Client: The target is an ABM domain-containing protein from Alphaproteobacteria.

Target sequence: MQQDAVIEWAPFRTKPGVTAEAVIAAADEVQKDFLAHQPGFVSRELLRGGDGEWTDLVVWESRAAVDAAMQKVADDPVCGRYFSLMDMGEHRTAAYSCLGG

Starting binder: SLSTEELIEQAKEFLKDFPDKEKREKVIANAEKAVKESGAKEVTEKVLKEVSDVIGEEYGKPGKVQFYQAIKPLLAQ

Predicted structure:
């Protein structure tokens, strides 16, 4: 059943010298100027872990919605500024189908 | 324009300081495979996206997007 909501789990670390304020500001721009306009976007939580450790937790209505949004992120300058703050070393991203509770 | 050989060299330069040598070599080998399978001698946006996706498989969206946005302007010249 592929009509279920999809949860995107995207942990990241910041590059040296990147402040929490910079991350929060860039994440807010992404939410306002990119995510809020994507068909099927439901919600986003920006989670802060230890120093330099963050996670984006994004809920989408469907796999088609997250796939469509992912086709646009590389060309979007607001997303580009956000991703430029991130260290690429040990990074992972996953998307999960929400099959219910 | 950018040749597919130059694209691979750009990917190697992009990853050169990353700590996991085996991961870098895996990503480069997979990028070389994607280029060979494309049959293209010159980089198109499609080929760039394919190589960027290969980078993103191991380095996530930050790696994919950072590489793509570094190279994409070179295609317009």
């Amino acid at each position: 059943m592929q009509q279920d909501a999809v949860i995107e789990w995207a942990p990241f670390r910041t590059k040296p010298g990147v402040t929490a304020e910079a991350v929060i500001a860039a994440a807010d721009e992404v939410q306002k100027d990119f995510l809020a306009h994507q068909p099927g976007f439901v919600s986003r939580e920006l989670l802060r872990g230890g120093d330099g450790e963050w996670t984006d937790l994004v809920v989408w209505e469907s796999r088609a919605a997250v796939d469509a949004a992912m086709q646009k992120v590389a060309d979007d300058p607001v997303c580009g500024r956000y991703f430029s703050l991130m260290d690429m070393g040990e990074h992972r991203t996953a998307a999960y189908s929400c099959l219910g509770g | 324009s950018l040749s597919t050989e130059e694209l691979i060299e750009q990917a190697k330069e992009f990853l050169k300081d990353f700590p996991d040598k085996e991961k870098r070599e895996k990503v480069i080998a997979n990028a070389e495979k994607a280029v060979k399978e494309s049959g293209a001698k010159e980089v198109t946006e499609k080929v760039l996206k394919e190589v960027s996706d290969v980078i993103g498989e191991e380095y996530g969206k930050p790696g994919k997007v950072q590489f793509y946005q570094a190279i994409k302007p070179l295609l317009a010249q």

Consultant: Every structure and every change in binding discussed here is predicted, not measured.

Client: Suppose someone swapped in Y68K/Q69Y on the binder's fourth helix. Would that be an upgrade for binding?

Consultant: Neither old residue has dependable contacts, because the starting design, our first reference, has no reliable pose on the target. The prediction is a downgrade. The mutant has no clear pose either, so contacts offer no explanation.

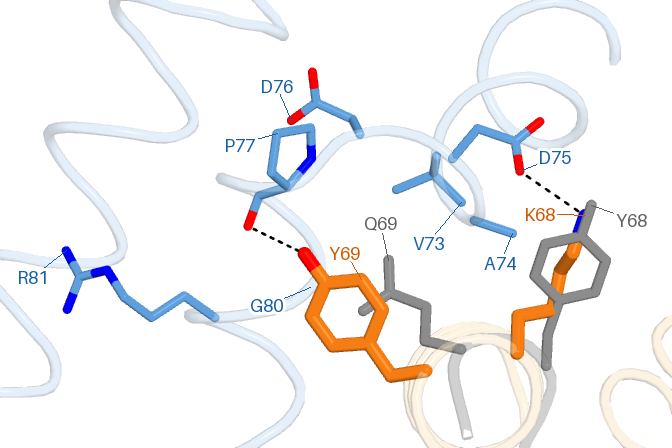
Y68K/Q69Y near target A74, D75 and D76, with old side chains gray, new ones orange and target residues blue. Throughout, dashed lines are the polar contacts of just the one model drawn; only those that persist from model to model count as bonds in the text.

Client: If F18Y/P62E were made, in a loop and helix 4, would you call the result a stronger or weaker binder?

Consultant: Neither; it is predicted to be comparable. Adding a hydroxyl and a negative charge leaves the placement uncertain, and the reference stays.

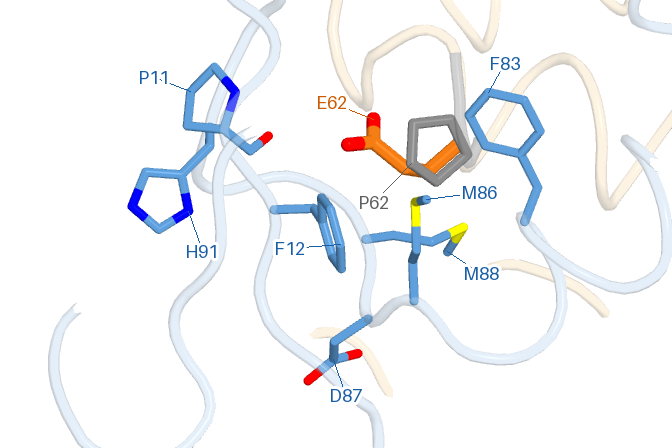
P62E near target F83, M86 and H91.

Client: Does K61R/P62L, early in helix 4, bind more tightly or more loosely than the reference?

Consultant: More loosely, by prediction. Position 61 stays positive and 62 gets bulkier, but without a trustworthy pose I can't blame either.

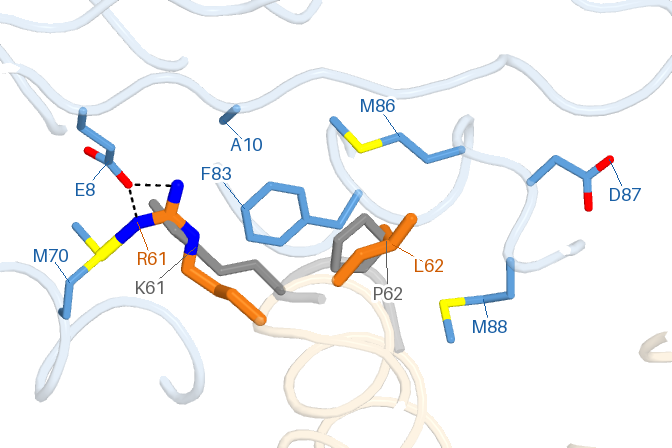
K61R/P62L near target E8, M70 and F83.

Client: Assume G60L/P62V/Q69N were introduced, in helix 4 and the loop before it. Is binding predicted to drop?

Consultant: Yes, it is predicted to drop. Leucine restricts a flexible glycine position and asparagine shortens the reach of 69, but no firm contacts show whether either matters.

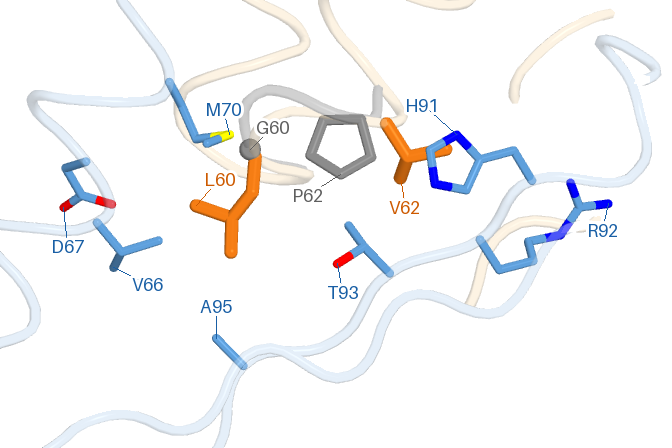
G60L/P62V near target M70, H91 and T93, with the old binder laid onto the new pose.

Client: Is it true, as my colleague thinks, that G63A/V65L in helix 4 binds more poorly than the reference?

Consultant: The predictions side with your colleague. Both new residues generally suit helices, yet the binder still finds no definite position.

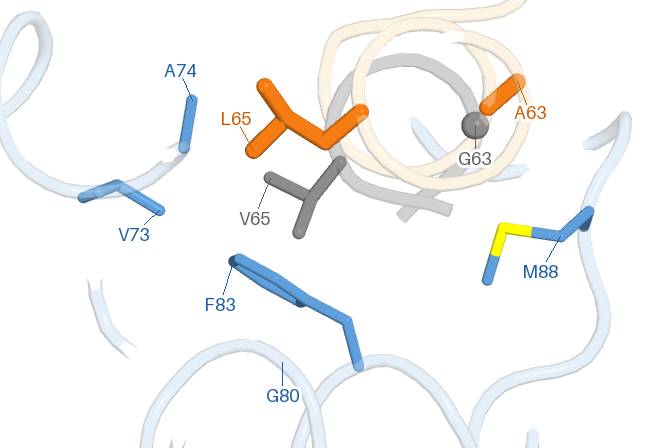
G63A/V65L near target A74, F83 and M88.

Client: Suppose we swapped in Q69M/K72Y, farther along that helix. Is that an upgrade?

Consultant: No, a predicted downgrade. Two polar side chains become more hydrophobic, with no credible interface to tell us why that hurts.

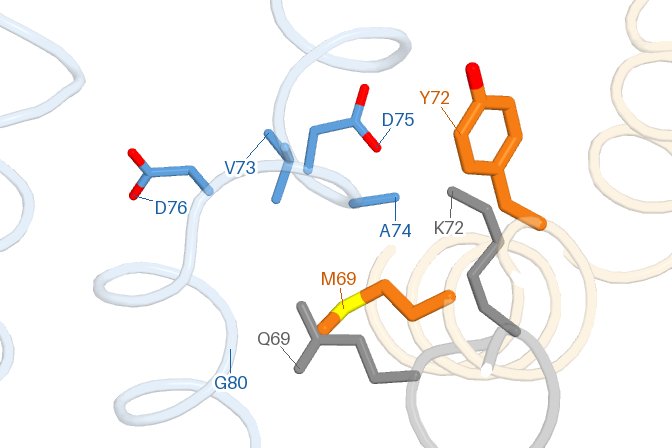
Q69M/K72Y near target A74, D75 and D76.

Client: Would E45N/V65M, in helices 3 and 4, make a stronger or weaker binder?

Consultant: Weaker, in the model. Removing a negative charge and lengthening a hydrophobic side chain leaves the pose unresolved, so the starting design remains the reference.

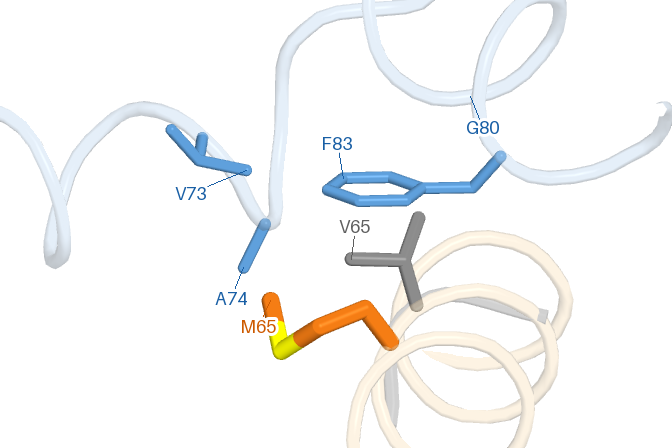
V65M near target V73, A74 and F83.

Client: Take Y59F/K61F/P62A, where helix 3 gives way to helix 4 and the old contacts are unknown. Does it bind more tightly or more loosely?

Consultant: Far more tightly, by prediction, and a well-defined pose appears. Binder F59 packs on target M88 and forms a backbone-to-backbone hydrogen bond with G89. Binder F61 lies against target M70, V73, F83 and H91, while A62 fits against F83, M86 and H91. This largely hydrophobic patch probably welcomes the loss of a hydroxyl and a charge, though the three edits share the credit. All three enter the reference.

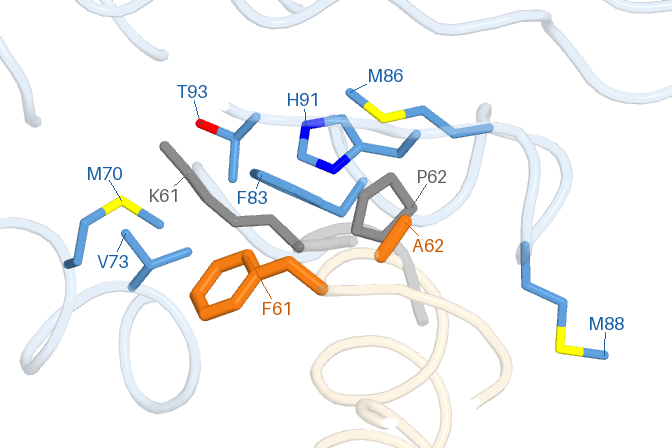
K61F/P62A against target M70, V73, F83, M86 and H91.

Client: Assume Y68K/Q69Y were introduced into this reference. Binder Y68 rests on target A74 and D75, hydrogen bonding to D75; Q69 touches A74 and hydrogen bonds to the backbone of A74 and D76. Is binding predicted to drop?

Consultant: Yes, steeply, and the pose becomes unreliable. Tyrosine may be unable to replace glutamine's backbone hydrogen bonds, but this pair doesn't separate the two edits.

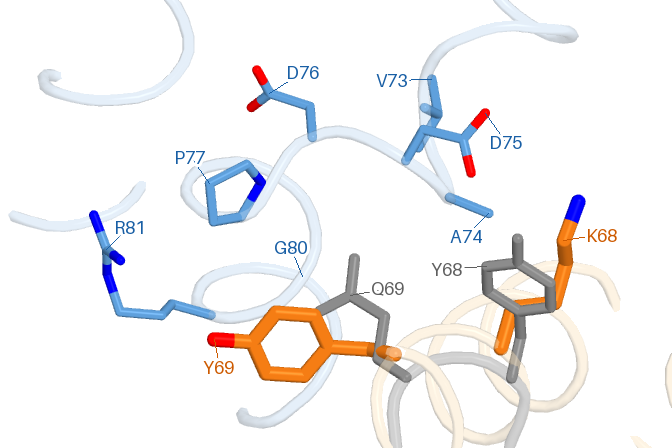
Y68K/Q69Y near target A74, D75 and D76.

Client: Binder A62 sits on target F83, M86 and H91, and K72 makes a salt bridge with target D75. Is my colleague right that A62V/K72R binds more poorly?

Consultant: Yes, it is predicted to be poorer. Binder R72 keeps the bridge and packs on D75, but V62 loses H91. Binder Q66 also loses its packing on target S84, Q69 shifts its packing from A74 to G80, and E57 gains a backbone hydrogen bond to target R92. Branched valine may fit less neatly than alanine.

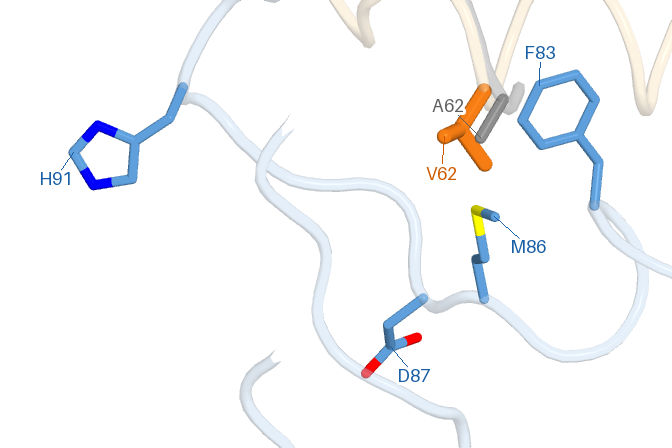
A62V beside target F83, M86 and H91.

Client: Suppose someone swapped in G60S/Q69Y. Binder G60 just grazes target H91, and Q69 holds the backbone of target A74 and D76. Would that be an upgrade?

Consultant: No, a large predicted downgrade, with no dependable pose. Q69Y has now accompanied losses with two different partners, which casts suspicion on replacing that amide with a bulky ring.

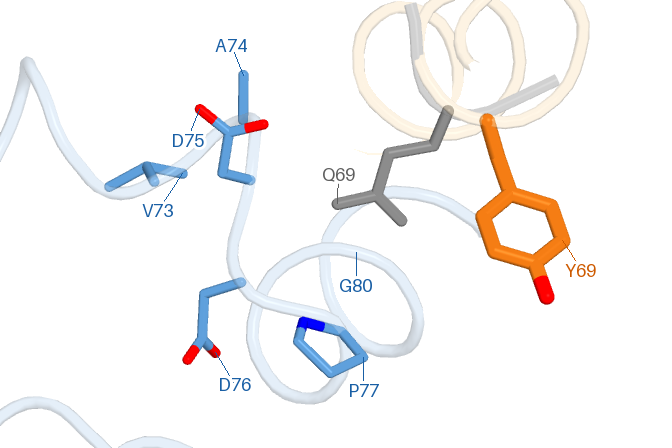
Q69Y near target A74, D76 and G80, with the mutant laid onto the reference pose.

Client: Binder K49, in helix 3, and K72 both form salt bridges with target D75. Would K49R/K72Q be stronger or weaker?

Consultant: Much weaker, the model says, and the placement turns uncertain. Glutamine removes a positive charge beside the aspartate, a plausible cost, although arginine's different shape at 49 could also matter.

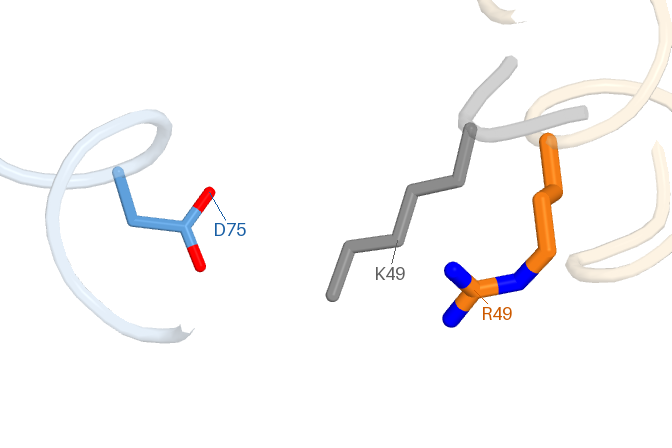
K49R near target D75.

Client: Next is A62L/G63I/Y68K. Binder A62 meets target F83, M86 and H91, G63 brushes M88, and Y68 contacts A74 and D75. Is binding tighter or looser?

Consultant: It is predicted to be far looser, with no settled pose. Two large side chains replace tiny ones close to the target, so I suspect crowding, though no edit is isolated.

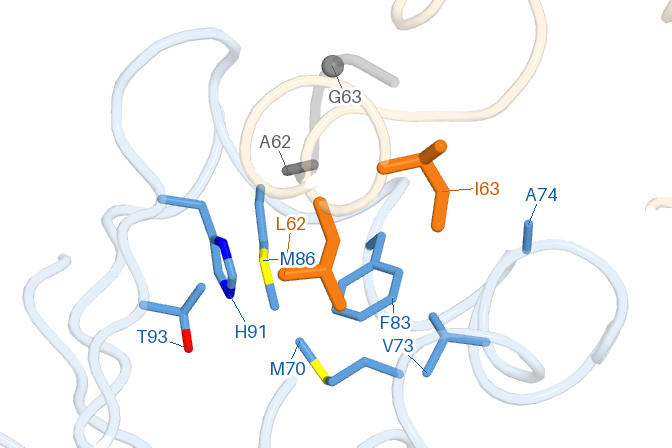
A62L/G63I near target F83, M86 and H91.

Client: Assume F14Y/A62P were introduced. Binder F14, in helix 1, packs on target M88, and A62 on the neighbouring patch. Is binding predicted to drop?

Consultant: Yes, sharply, and the pose is no longer clear. A hydroxyl may be unwelcome beside the methionine or within the binder's core, and proline removes a backbone NH. Either could contribute.

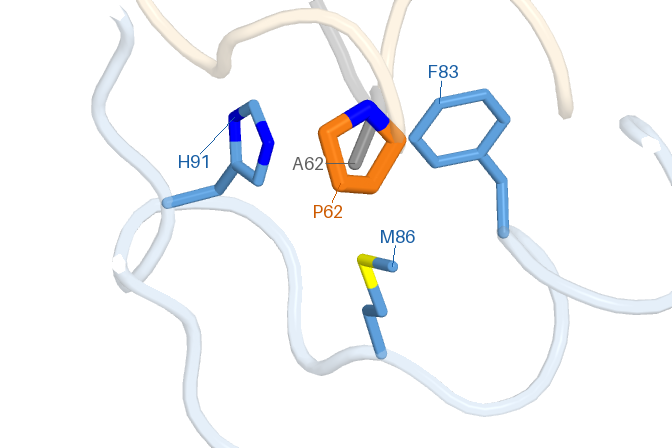
A62P near target F83, M86 and H91.

Client: Binder E45 lies near the like-charged target D75, which Y68 hydrogen bonds to. Q66 packs on target F83 and S84 and hydrogen bonds to the backbone of F83 and M86. Does E45I/Q66F/Y68E bind more poorly, as my colleague thinks?

Consultant: Yes, far more poorly by prediction, with no trustworthy pose. One acid near D75 goes but another arrives, and phenylalanine cannot make glutamine's hydrogen bonds. Both are plausible penalties.

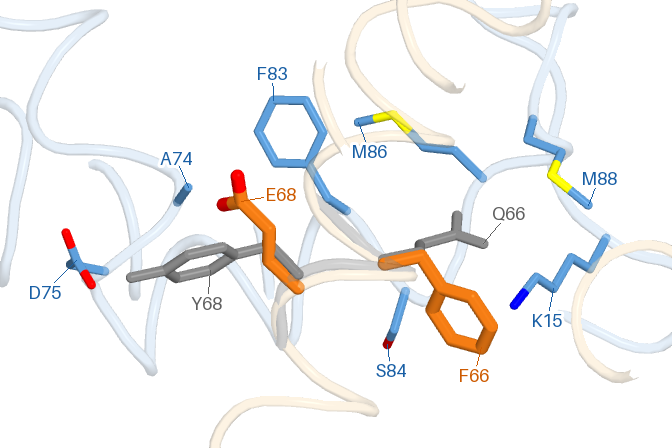
Q66F/Y68E near target D75, F83, S84 and M86, with the mutant laid onto the reference pose.

Client: Suppose we swapped in F61K/A62P, restoring two starting residues. Binder F61 covers target M70, V73, F83 and H91, with A62 alongside. Is that an upgrade?

Consultant: No, a predicted downgrade, though the pose survives. Binder K61 forms a salt bridge with target E8 and keeps M70 and F83, but loses V73 and H91. Binder P62 keeps alanine's contacts and adds M88, while binder L15 loses M88. The bridge apparently doesn't repay the lost aromatic packing. This mutant differs from the start only by Y59F, so that edit seems enough to establish a pose.

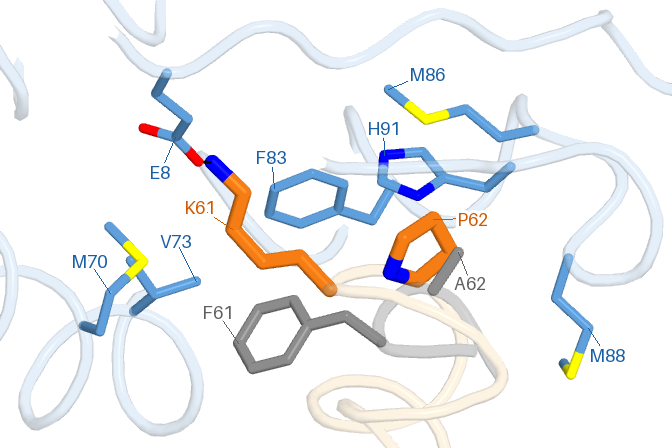
F61K/A62P near target E8, M70, F83 and H91.

Client: If G60S/Y68K were made, would the binder be stronger or weaker? Its G60 scarcely reaches target H91, and Y68 packs on target A74 and D75 with a hydrogen bond to D75.

Consultant: Much stronger, by prediction, and both edits join the reference. Binder S60 hydrogen bonds to the backbone of target M88 and packs on H91. Binder K68 keeps A74 and forms a salt bridge with D75. Elsewhere in the binder, F18 gains packing on M88, A62 gains a backbone hydrogen bond to H91, Q69 trades packing on A74 for G80, and E45 is no longer close to D75.

A small hydrogen-bonding residue and a complementary charge both seem to suit their spots, though I can't divide the credit. Each also appeared in a losing pair with Q69Y, which strengthens the case against that tyrosine.

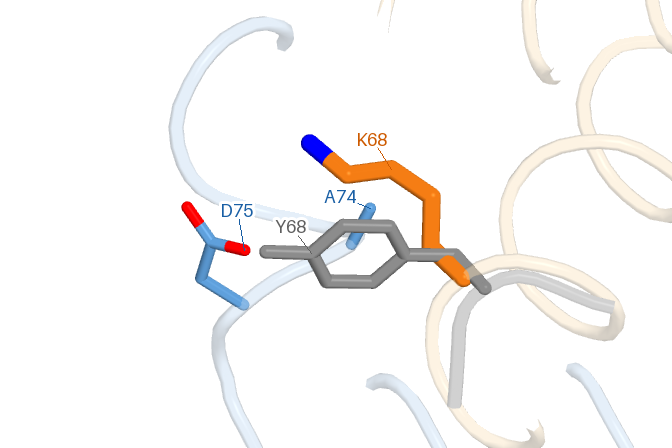
Y68K beside target A74 and D75.

Client: Binder F18, in a loop, now packs on target M88, while G56 in helix 3 has no consistent target contact. Does F18E/G56M bind more tightly or more loosely?

Consultant: More tightly, according to the prediction, so both edits are kept. Binder E18 only skims M88, M56 has no lasting contact, and K72 exchanges its salt bridge with target D75 for a hydrogen bond to that residue's backbone. The contacts don't explain the gain. Methionine might stabilize the helix better than glycine, but that is a guess.

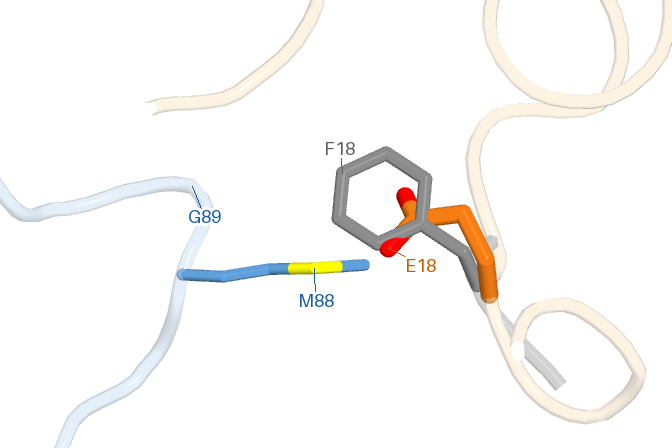
F18E near target M88 and G89.

Client: Assume F14D/Q66S were introduced. Binder F14 packs on target M88; Q66 touches target S84 and hydrogen bonds to the backbone of F83 and M86. Is binding predicted to drop?

Consultant: Yes, heavily, and no reliable pose remains. Aspartate puts a charge at a hydrophobic contact, and serine is probably too short for glutamine's hydrogen bonds. The reference stays.

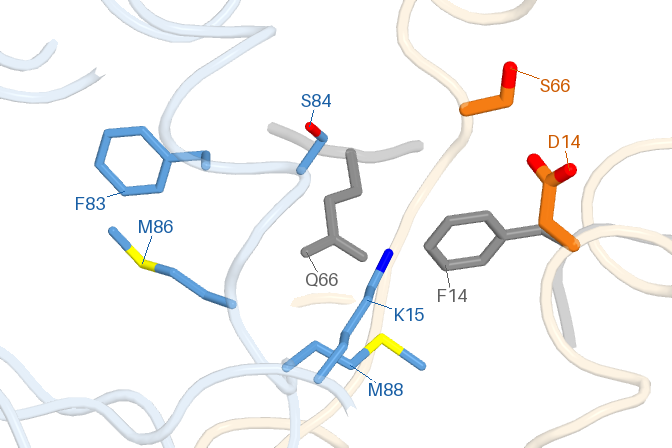
F14D/Q66S near target F83, S84, M86 and M88, with the mutant laid onto the reference pose.

Client: Which design is best overall?

Consultant: The one carrying F18E/G56M/Y59F/G60S/K61F/P62A/Y68K. It has a well-defined modelled interface and is predicted to bind far better than the start.

Final binder: SLSTEELIEQAKEFLKDEPDKEKREKVIANAEKAVKESGAKEVTEKVLKEVSDVIMEEFSFAGKVQFKQAIKPLLAQ

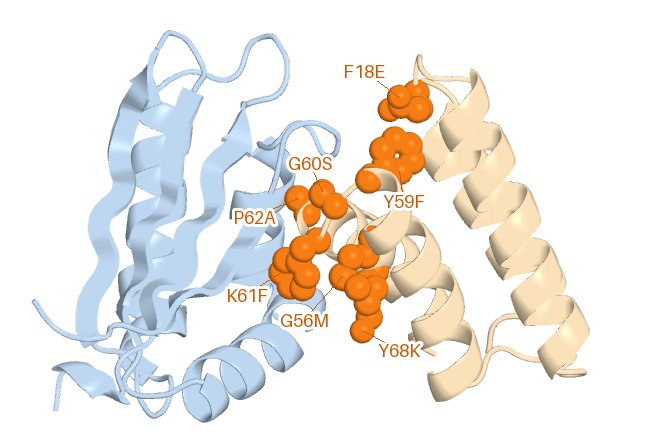
The final complex, with the target pale blue, the binder pale orange and side chains that differ from the start as orange spheres.

Client: What does this target want from a binder?

Consultant: The predictions favor a hydrophobic centre: binder F14 and F59 on target M88, F61 across target M70, V73, F83 and H91, a small A62 against target F83, M86 and H91, and V65 on target A74 and F83.

Around it, they favor side chains that hydrogen bond to the target's backbone: binder S60 to M88, Q66 to F83 and M86, Q69 to A74 and D76, and K72 to D75. Binder K68 supplies a positive partner for the side chain of target D75.

They disfavor bulky residues at binder 62 and 63, polar replacements at 14, lysine at 61, an acid at 68, and giving up either glutamine, especially for an aromatic ring. Those edits all came in combinations, so each individual warning is an inference.